Scientist: What surface does this antibody Fv cover on its target, a DUF302 domain-containing protein from Cytophagia?

The target sequence is: MNTISRNFEGFDEVHLEELLKSNFKEIGFGVLHEIDFQETLQNKIGKDIGLYKQLQICNPSLAYEAIQLDPTIGIQLPCNVVIRKEENGLAVDIQSPLDSIPNNSPKDLRDMAEELTQKIEKLLEEIDN

The starting Fv is: VH: QVQLQESGPGLVKPSETLSLTCTVSGFSVSDANDHWVRQAPGKGLEWLGVIDVLGDTDYNTPFTSRLTISVDTSKNQFSLKLSSVTAADTAVYYCARSLFGYFQHWGQGTLVTVSS VL: EIVLTQSPDFQSVTPKEKVTITCRASQSLYHGLHWYQQKPDQSPKLLIKHATKPESGIPSRFSGSGSGTDFTLTINSLEAEDAATYYCQQALEEPRTFGQGTKLEIK

Structure prediction before any mutation:
Amino acid sequence: MNTISRNFEGFDEVHLEELLKSNFKEIGFGVLHEIDFQETLQNKIGKDIGLYKQLQICNPSLAYEAIQLDPTIGIQLPCNVVIRKEENGLAVDIQSPLDSIPNNSPKDLRDMAEELTQKIEKLLEEIDN
Amino acid sequence: QVQLQESGPGLVKPSETLSLTCTVSGFSVSDANDHWVRQAPGKGLEWLGVIDVLGDTDYNTPFTSRLTISVDTSKNQFSLKLSSVTAADTAVYYCARSLFGYFQHWGQGTLVTVSS
Amino acid sequence: EIVLTQSPDFQSVTPKEKVTITCRASQSLYHGLHWYQQKPDQSPKLLIKHATKPESGIPSRFSGSGSGTDFTLTINSLEAEDAATYYCQQALEEPRTFGQGTKLEIK
């Protein structure tokens, strides 16, 4: 089970989010939904946790193949991305596509998930200073 | 090693359809975003459009009614069709491949002349 | 559409001079500006990605700087082989756009 994480110093949160979304599209992930936890928790319980936003990203081919193999896999989909405030900048945490496919998946599906994981790792390197 | 190579007729008559193919080797055509860029003689680079890794297309505004970009995964190729050409469409046409916003790999370019 | 405006359009240069080319964007690109070199009768070649990061194999005399709307490509000691046209490019929004180009010629 692997989370891909990186800290970004010197980034504005709006700018980092826009760069992430643009680059996710470049590597085949669409953003299906967003959850603003800071706003939600402030509104629901009056607590401010600082910037904490979740993006739900999806590679349609990976999702289709995973669901065909195991209909219950949907509880592990889509890949979640967290953008959160850190003391010295912003942090991004991304669920690996390898953790979004069934255990014992066929080699071709595991190869696809591994390639996508590597593209996500490269994406974080490409957008960082 | 990724290589891109344009192919197609170098001469097209006005009002006909310009048709070009880019053959990709070293990588699958589906592993990156596939673009067409052109350059009229003595002029700058003009982005025409893309077919992305999801198979979605996006075309530069002046070309939305005339341009079709498609992919053939079995041949590892992607193609351009530009209908109703005029002399203004005379240019060197490049195929190019992107991930992360920049064009790292380019074909050599092919000159297409629109003339009677 | 994001317009990229390069300056100058043309410059006659002498070998070993420091050369500066600018690119101004009509809206903030953050770091999402890329530079290309195109020699006569050749395809464009990627030089600098994300404003400041040289592509592998690019000579150290080439550097990029800037962020937001104002970007600079610098050639610190021009060589004769650097005579070419240079383009900036953005992909933050579609349509993807290039600057109009800056042509460098050797005096």
């Amino acid at each position: 089970m692997n989370t891909i994480s990186r800290n970004f110093e010197g980034f504005d949160e709006v700018h980092l989010e826009e760069l992430l979304k643009s680059n996710f599209k470049e590597i085949g992930f669409g953003v299906l939904h967003e959850i603003d936890f800071q706003e939600t928790l402030q509104n629901k319980i009056g607590k401010d946790i600082g910037l904490y936003k979740q993006l739900q990203i999806c590679n349609p081919s990976l999702a289709y193949e995973a669901i065909q193999l195991d209909p219950t896999i949907g509880i592990q989909l889509p890949c979640n991305v967290v953008i959160r405030k850190e003391e010295n900048g912003l942090a991004v945490d991304i669920q690996s596509p390898l953790d979004s496919i069934p255990n014992n998946s066929p080699k071709d599906l595991r190869d696809m998930a591994e390639e996508l994981t590597q593209k996500i790792e490269k994406l974080l390197e490409e957008i960082d200073n | 090693q990724v290589q891109l190579q344009e192919s197609g007729p170098g001469l097209v008559k006005p009002s006909e359809t310009l048709s070009l193919t880019c053959t990709v080797s070293g990588f699958s055509v589906s592993d990156a975003n596939d673009h067409w860029v052109r350059q009229a003689p003595g002029k700058g680079l003009e982005w025409l459009g893309v077919i992305d890794v999801l198979g979605d297309t996006d075309y530069n505004t002046p070309f939305t009614s005339r341009l079709t970009i498609s992919v053939d995964t079995s041949k590892n190729q992607f193609s351009l069709k530009l209908s109703s050409v005029t002399a203004a469409d005379t240019a060197v046409y490049y195929c190019a491949r992107s991930l992360f916003g920049y064009f790292q790999h380019w074909g050599q370019g092919t000159l297409v002349t629109v003339s009677s | 559409e994001i317009v990229l405006t390069q300056s100058p359009d043309f410059q006659s240069v002498t070998p070993k001079e420091k050369v500066t080319i600018t690119c101004r964007a009509s809206q903030s690109l953050y770091h999402g500006l890329h530079w290309y070199q195109q020699k006569p009768d050749q395809s464009p070649k990627l030089l600098i990605k994300h404003a400041t990061k040289p592509e592998s194999g690019i000579p150290s005399r080439f550097s990029g700087s800037g962020s937001g709307t104002d970007f600079t490509l610098t050639i610190n000691s021009l060589e004769a082989e650097d005579a070419a046209t240079y383009y900036c490019q953005q992909a933050l929004e579609e349509p993807r756009t290039f600057g109009q180009g800056t042509k460098l010629e050797i005096k």

Colleague: It covers an early helix, the loop after it, and the C-terminal helix and tail, where glutamates and lysines lie among hydrophobic side chains. All structures and binding effects here are computed, not measured. Numbering is sequential along each chain, and residues without a heavy-chain or light-chain label are the target's.

Scientist: What does heavy-chain Leu54Ile with light-chain His31Ser/Ala91Asn do?

Colleague: It ranks lower than the start. Originally, heavy-chain Leu54 rests against Gly28 and Pro60, light-chain His31 hydrogen-bonds to Asn129, and light-chain Ala91 grazes Ser22. The variant has no reliable pose, so its new contacts are unknown.

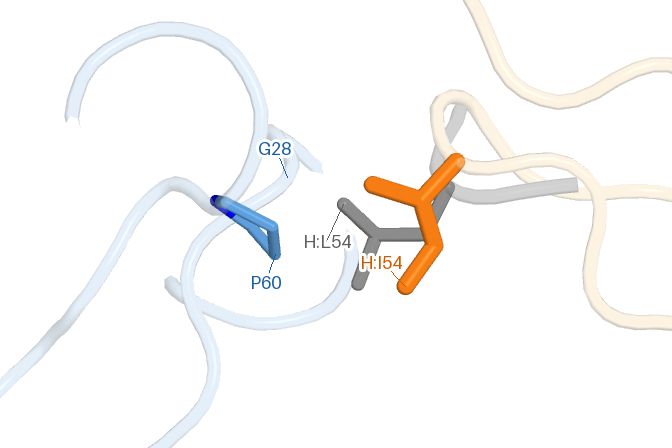
Heavy-chain Leu54Ile is overlaid on the earlier pose near Gly28 and Pro60, with the old side chain gray, the new one orange and target residues blue. Dashes in these pictures mark polar contacts in a single prediction; the text goes by what most predictions agree on, which may be fewer bonds.

Scientist: And heavy-chain Gly101Tyr with light-chain His31Tyr/Leu92Tyr?

Colleague: Computed binding goes down. In the start, the heavy-chain Gly101 backbone bonds to Glu26, while light-chain His31 and Leu92 meet Asn129 and Glu18. The tyrosines may crowd these sites, but the model cannot place the variant with confidence.

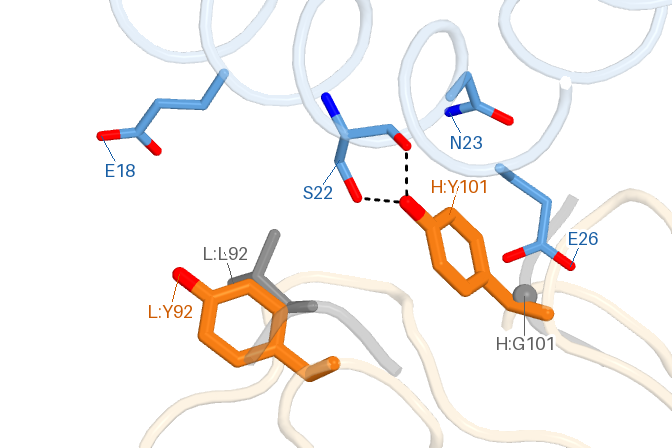
Heavy-chain Gly101Tyr and light-chain Leu92Tyr appear with Glu18, Ser22, Asn23 and Glu26.

Scientist: What about heavy-chain Val53Pro alone?

Colleague: It is predicted to be deleterious, so the start remains the running best. The valine, in CDR-H2, lies against Gly28. Proline restricts the backbone, which may not suit the loop in these surroundings, though no dependable structure confirms that.

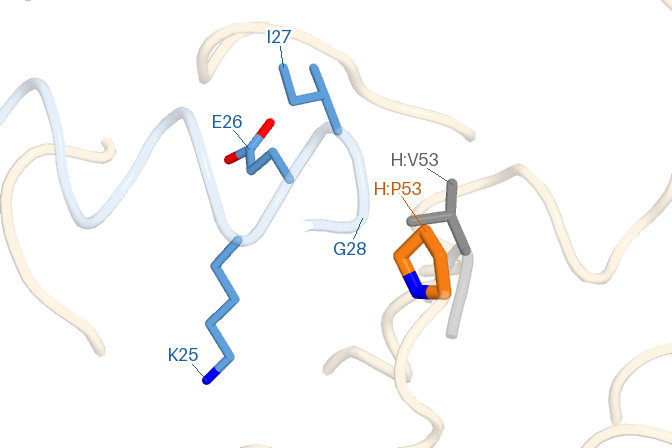
Heavy-chain Val53Pro is shown beside Lys25, Glu26, Ile27 and Gly28.

Scientist: How does heavy-chain Phe100Tyr fare?

Colleague: The modelled interface improves, making this the running best. This CDR-H3 residue keeps its backbone bond to Glu26 and its packing against Ile27, Lys122, Leu123 and Glu126. It adds a hydrogen bond to the Lys119 backbone, so the hydroxyl probably helps by finding a partner without disturbing the ring's fit.

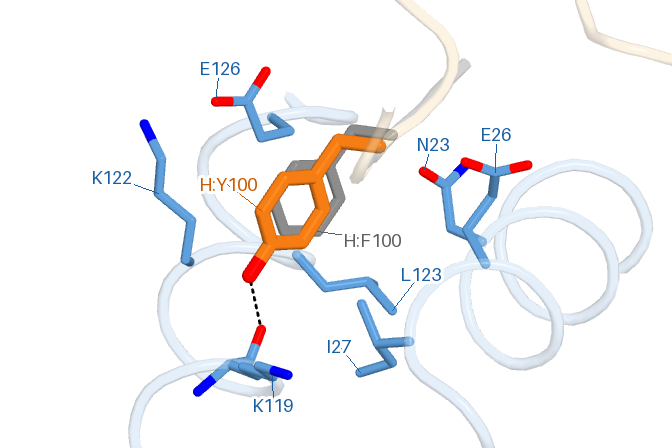
Heavy-chain Phe100Tyr sits among Glu26, Ile27, Lys119, Lys122, Leu123 and Glu126.

Scientist: What happens with light-chain His50Lys?

Colleague: Computed binding goes down sharply. The histidine, in CDR-L2, touches and hydrogen-bonds to Glu126. Lysine looks like a natural partner for glutamate, yet no trustworthy pose emerges, suggesting that the ring's shape and reach matter more than positive charge.

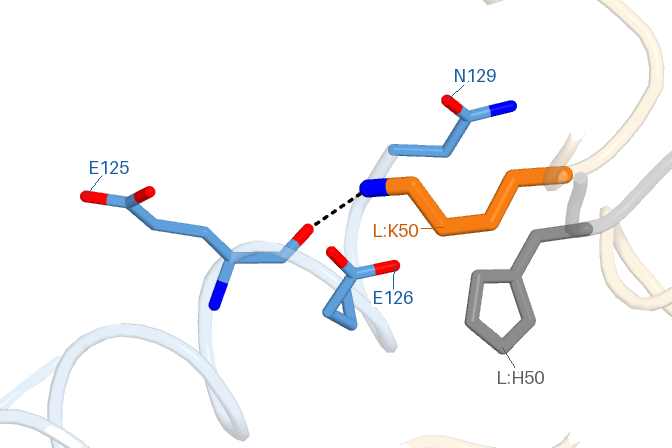
Light-chain His50Lys is drawn with Glu125, Glu126 and Asn129.

Scientist: And heavy-chain Asn33Pro/Leu99Ile/Tyr100Lys?

Colleague: That ranks far lower. In the running best, the asparagine hydrogen-bonds to Glu26, the leucine contacts Ile27 and Lys119, and the tyrosine spans both helices. Losing the aromatic ring is a plausible cost, but the new arrangement is uncertain and no change is isolated.

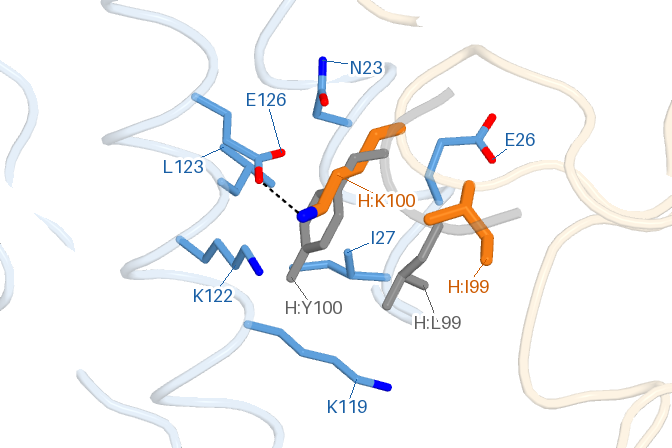
Heavy-chain Leu99Ile/Tyr100Lys appears with Glu26, Ile27, Lys119, Lys122 and Glu126.

Scientist: What does light-chain Ala91Arg do?

Colleague: It is predicted to be about neutral and is not kept. Where alanine only brushes Ser22, arginine forms a salt bridge with Glu26. Elsewhere, heavy-chain Asp52 gains a salt bridge to Lys25, and light-chain Tyr30 loses its hydrogen bond to Glu18. That loss and the cost of desolvating charges may offset the gains.

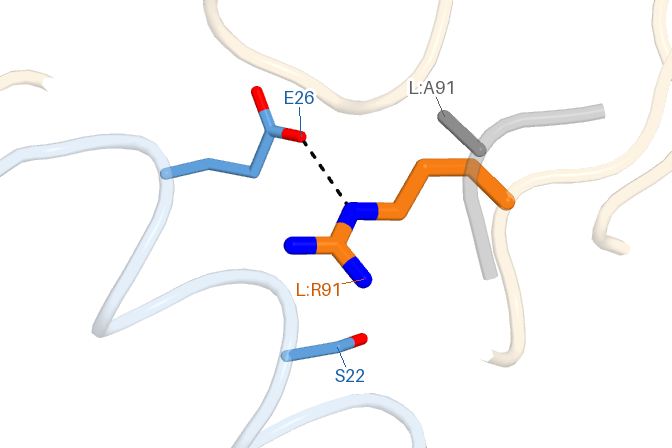
Light-chain Ala91Arg is shown with Ser22 and Glu26.

Scientist: How about heavy-chain Asn33Arg/Leu99Tyr/Gly101His?

Colleague: The modelled interface deteriorates badly. The original residues sit against Glu26, Ile27 and Lys119, and every replacement is larger. Crowding is a reasonable guess, although the variant cannot be placed reliably.

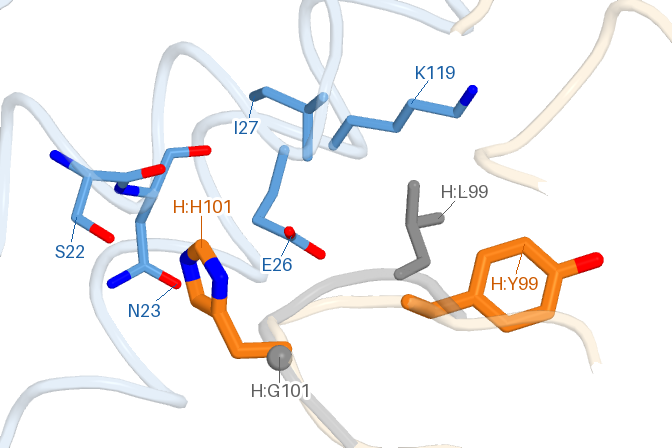
Heavy-chain Leu99Tyr/Gly101His is overlaid on the earlier pose near Ser22, Asn23, Glu26, Ile27 and Lys119.

Scientist: And heavy-chain Tyr102Phe with light-chain Tyr30His/His31Phe?

Colleague: This is predicted to be strongly deleterious. Beforehand, heavy-chain Tyr102 hydrogen-bonds to Glu126, light-chain Tyr30 to Glu18, and light-chain His31 to the Ile127 backbone. Phenylalanine side chains cannot make such bonds, which may contribute, but there is no credible pose to check.

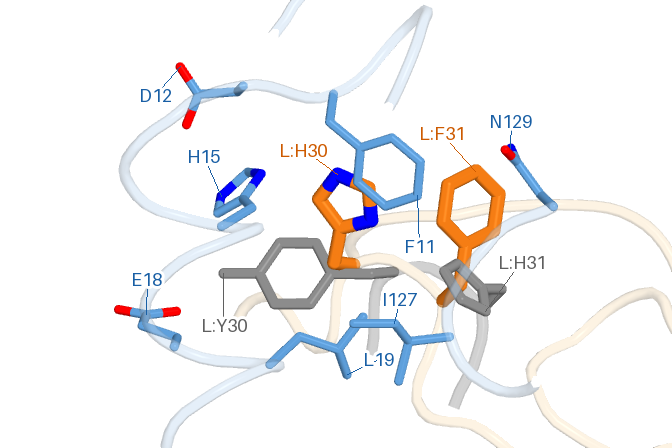
Light-chain Tyr30His/His31Phe appears with Phe11, His15, Glu18, Leu19 and Ile127.

Scientist: What about heavy-chain Ala32Gly/Asp52Asn with light-chain Tyr30Ser?

Colleague: Computed binding goes up, and all three changes carry forward. Light-chain Ser30 keeps His15 but gives up the tyrosine's contacts with Glu18 and Leu19. Heavy-chain position 32 still has no steady contact, and heavy-chain Asn52 now just reaches Lys25. Light-chain Ser28 gains contact with His15, while light-chain His50 loses its bond to Glu126. These contacts do not explain the gain.

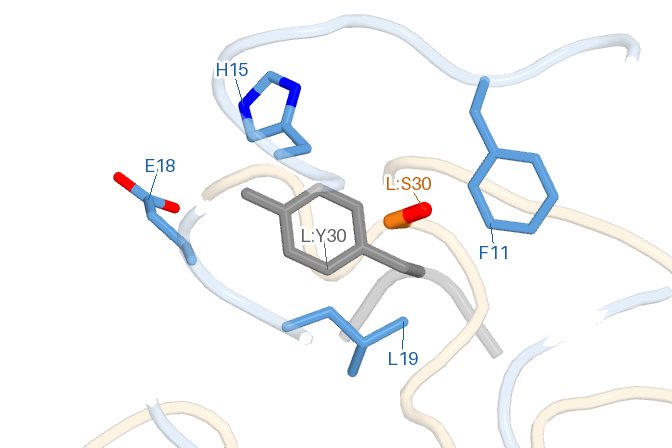
Light-chain Tyr30Ser is drawn with Phe11, His15, Glu18 and Leu19.

Scientist: How does heavy-chain Asn33His/Leu54Ser/Gly101Tyr do?

Colleague: It ranks far below the running best. The asparagine and glycine hydrogen-bond with Glu26, and the leucine covers Gly28 and Pro60. Serine offers less hydrophobic surface and the two rings may fit poorly, though the new contacts remain unresolved.

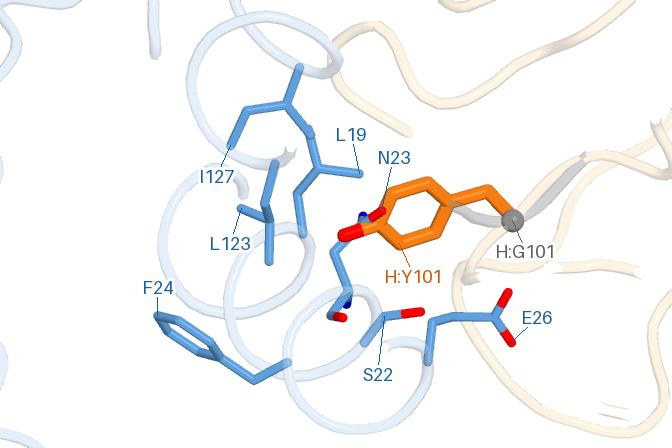
Heavy-chain Gly101Tyr is overlaid on the earlier pose near Leu19, Ser22, Asn23 and Glu26.

Scientist: And heavy-chain Leu99Trp/Tyr102Arg with light-chain Ser30Met?

Colleague: Computed binding falls steeply. The changes replace a leucine against Ile27, a tyrosine bonded to Glu126 and a serine against His15. Bulkier or longer side chains may disrupt that fit, but no convincing pose shows which matters.

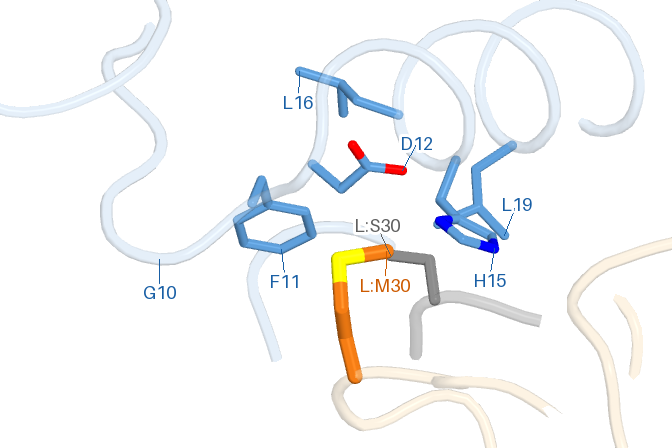
Light-chain Ser30Met is shown with Phe11, Asp12, His15 and Leu19.

Scientist: What does heavy-chain Tyr102Phe with light-chain His50Lys/Lys53His do?

Colleague: The modelled interface deteriorates severely, leaving the pose uncertain. All three original residues meet the target's C-terminal end, where light-chain Lys53 bonds to the backbone of Glu125, Glu126 and Asp128. Light-chain His50Lys ranks far lower on its own, so it may account for much of this.

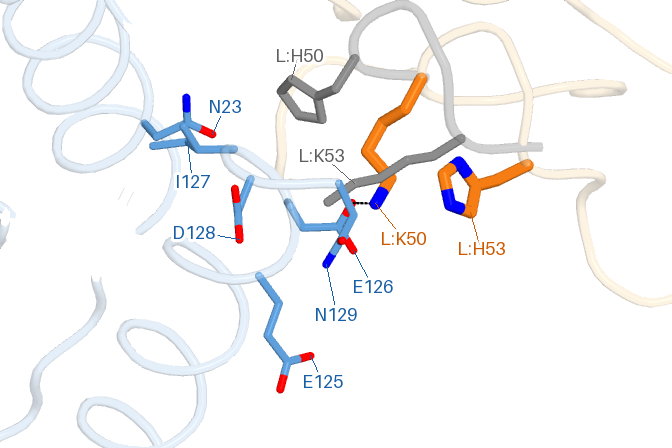
Light-chain His50Lys/Lys53His appears with Glu125, Glu126, Ile127, Asp128 and Asn129.

Scientist: How about heavy-chain Asn33Ala/Val53Pro/Gly101Leu?

Colleague: It is predicted to be beneficial and becomes the running best. Leucine retains glycine's backbone bond to Glu26 and adds packing against Ser22, Asn23 and Glu26. Alanine drops asparagine's hydrogen bond but still touches Glu26, and proline meets Glu26 as well as Gly28. Heavy-chain Asp31 gains a salt bridge and a backbone bond to Lys119, while heavy-chain Leu99 shifts from Ile27 to Glu26. Heavy-chain Tyr100 also leaves Ile27, and light-chain Ser28 leaves His15.

The same proline ranks lower alone in the starting design, so its effect seems to depend on context. Leucine may fit the helix better than tyrosine or histidine, but none of them is tried alone at that position.

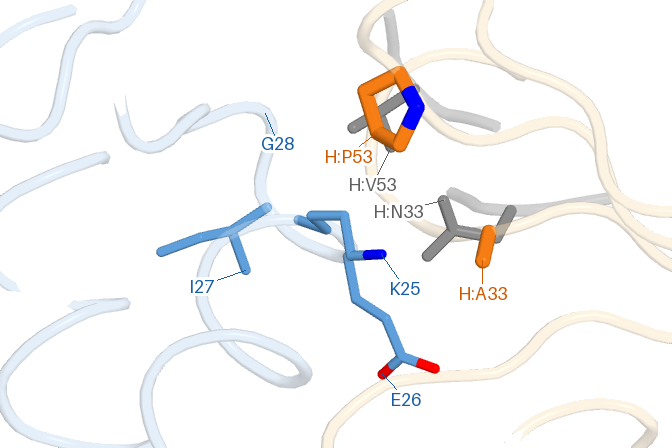
Heavy-chain Asn33Ala/Val53Pro is drawn with Lys25, Glu26, Ile27 and Gly28.

Scientist: And light-chain Leu29Val/Gly32Ser/Arg96Trp?

Colleague: It ranks higher and is kept. Tryptophan only grazes Glu26, giving up arginine's salt bridge. Serine newly brushes Leu19, and valine, like the leucine before it, has no steady contact. Heavy-chain Leu101 now reaches Leu19, and light-chain Lys53 regains bonds to the Glu126 and Asp128 backbone, though some contacts vanish, including heavy-chain Ala33 against Glu26. The benefit may come indirectly, from the loops settling differently.

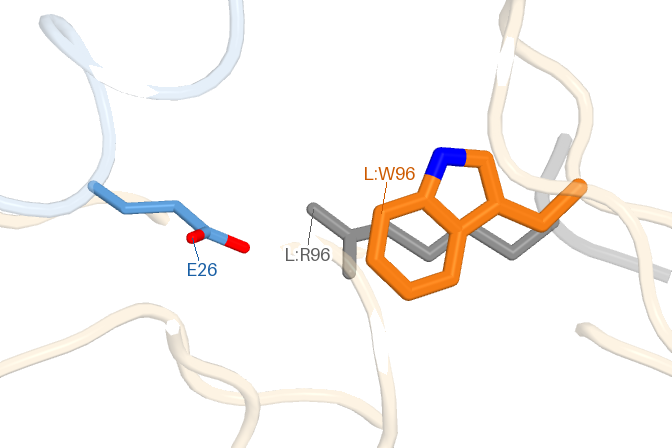
Light-chain Arg96Trp is shown beside Glu26.

Scientist: Which design is best overall?

Colleague: That one, which ranks far above the start and has a confidently predicted interface. It carries heavy-chain Ala32Gly/Asn33Ala/Asp52Asn/Val53Pro/Phe100Tyr/Gly101Leu and light-chain Leu29Val/Tyr30Ser/Gly32Ser/Arg96Trp.

Its sequence is: VH: QVQLQESGPGLVKPSETLSLTCTVSGFSVSDGADHWVRQAPGKGLEWLGVINPLGDTDYNTPFTSRLTISVDTSKNQFSLKLSSVTAADTAVYYCARSLYLYFQHWGQGTLVTVSS VL: EIVLTQSPDFQSVTPKEKVTITCRASQSVSHSLHWYQQKPDQSPKLLIKHATKPESGIPSRFSGSGSGTDFTLTINSLEAEDAATYYCQQALEEPWTFGQGTKLEIK

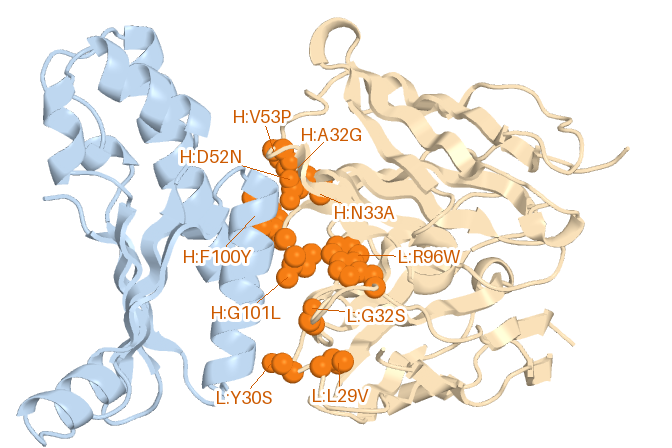
The whole final complex shows the target in pale blue and the binder in pale orange, with side chains that differ from the start as orange spheres.

Scientist: So what does this target want from a binder?

Colleague: The predictions favor surrounding Glu26 with hydrogen bonds and packing, with no need for a salt bridge there. Heavy-chain Ser98 and the backbone of heavy-chain Gly32, Tyr100 and Leu101 supply the bonds. Tyrosine at heavy-chain 100, the only individually isolated gain, lies along the C-terminal helix. Nonpolar side chains at heavy-chain 53, 54, 99 and 101 cover the early helix, Gly28 and Pro60.

Around this core, they favor polar partners: heavy-chain Asp31 for Lys119, light-chain Lys49 and His50 for Glu126, and light-chain His31 and Lys53 for the tail. Serine at light-chain 30 suffices beside His15, where light-chain Leu92 also rests.

They disfavor lysine at light-chain 50. More tentatively, since the changes come in groups, they disfavor rings at heavy-chain 99 and 101, bulk at heavy-chain 33, and replacing heavy-chain Leu54, heavy-chain Tyr102 or light-chain His31.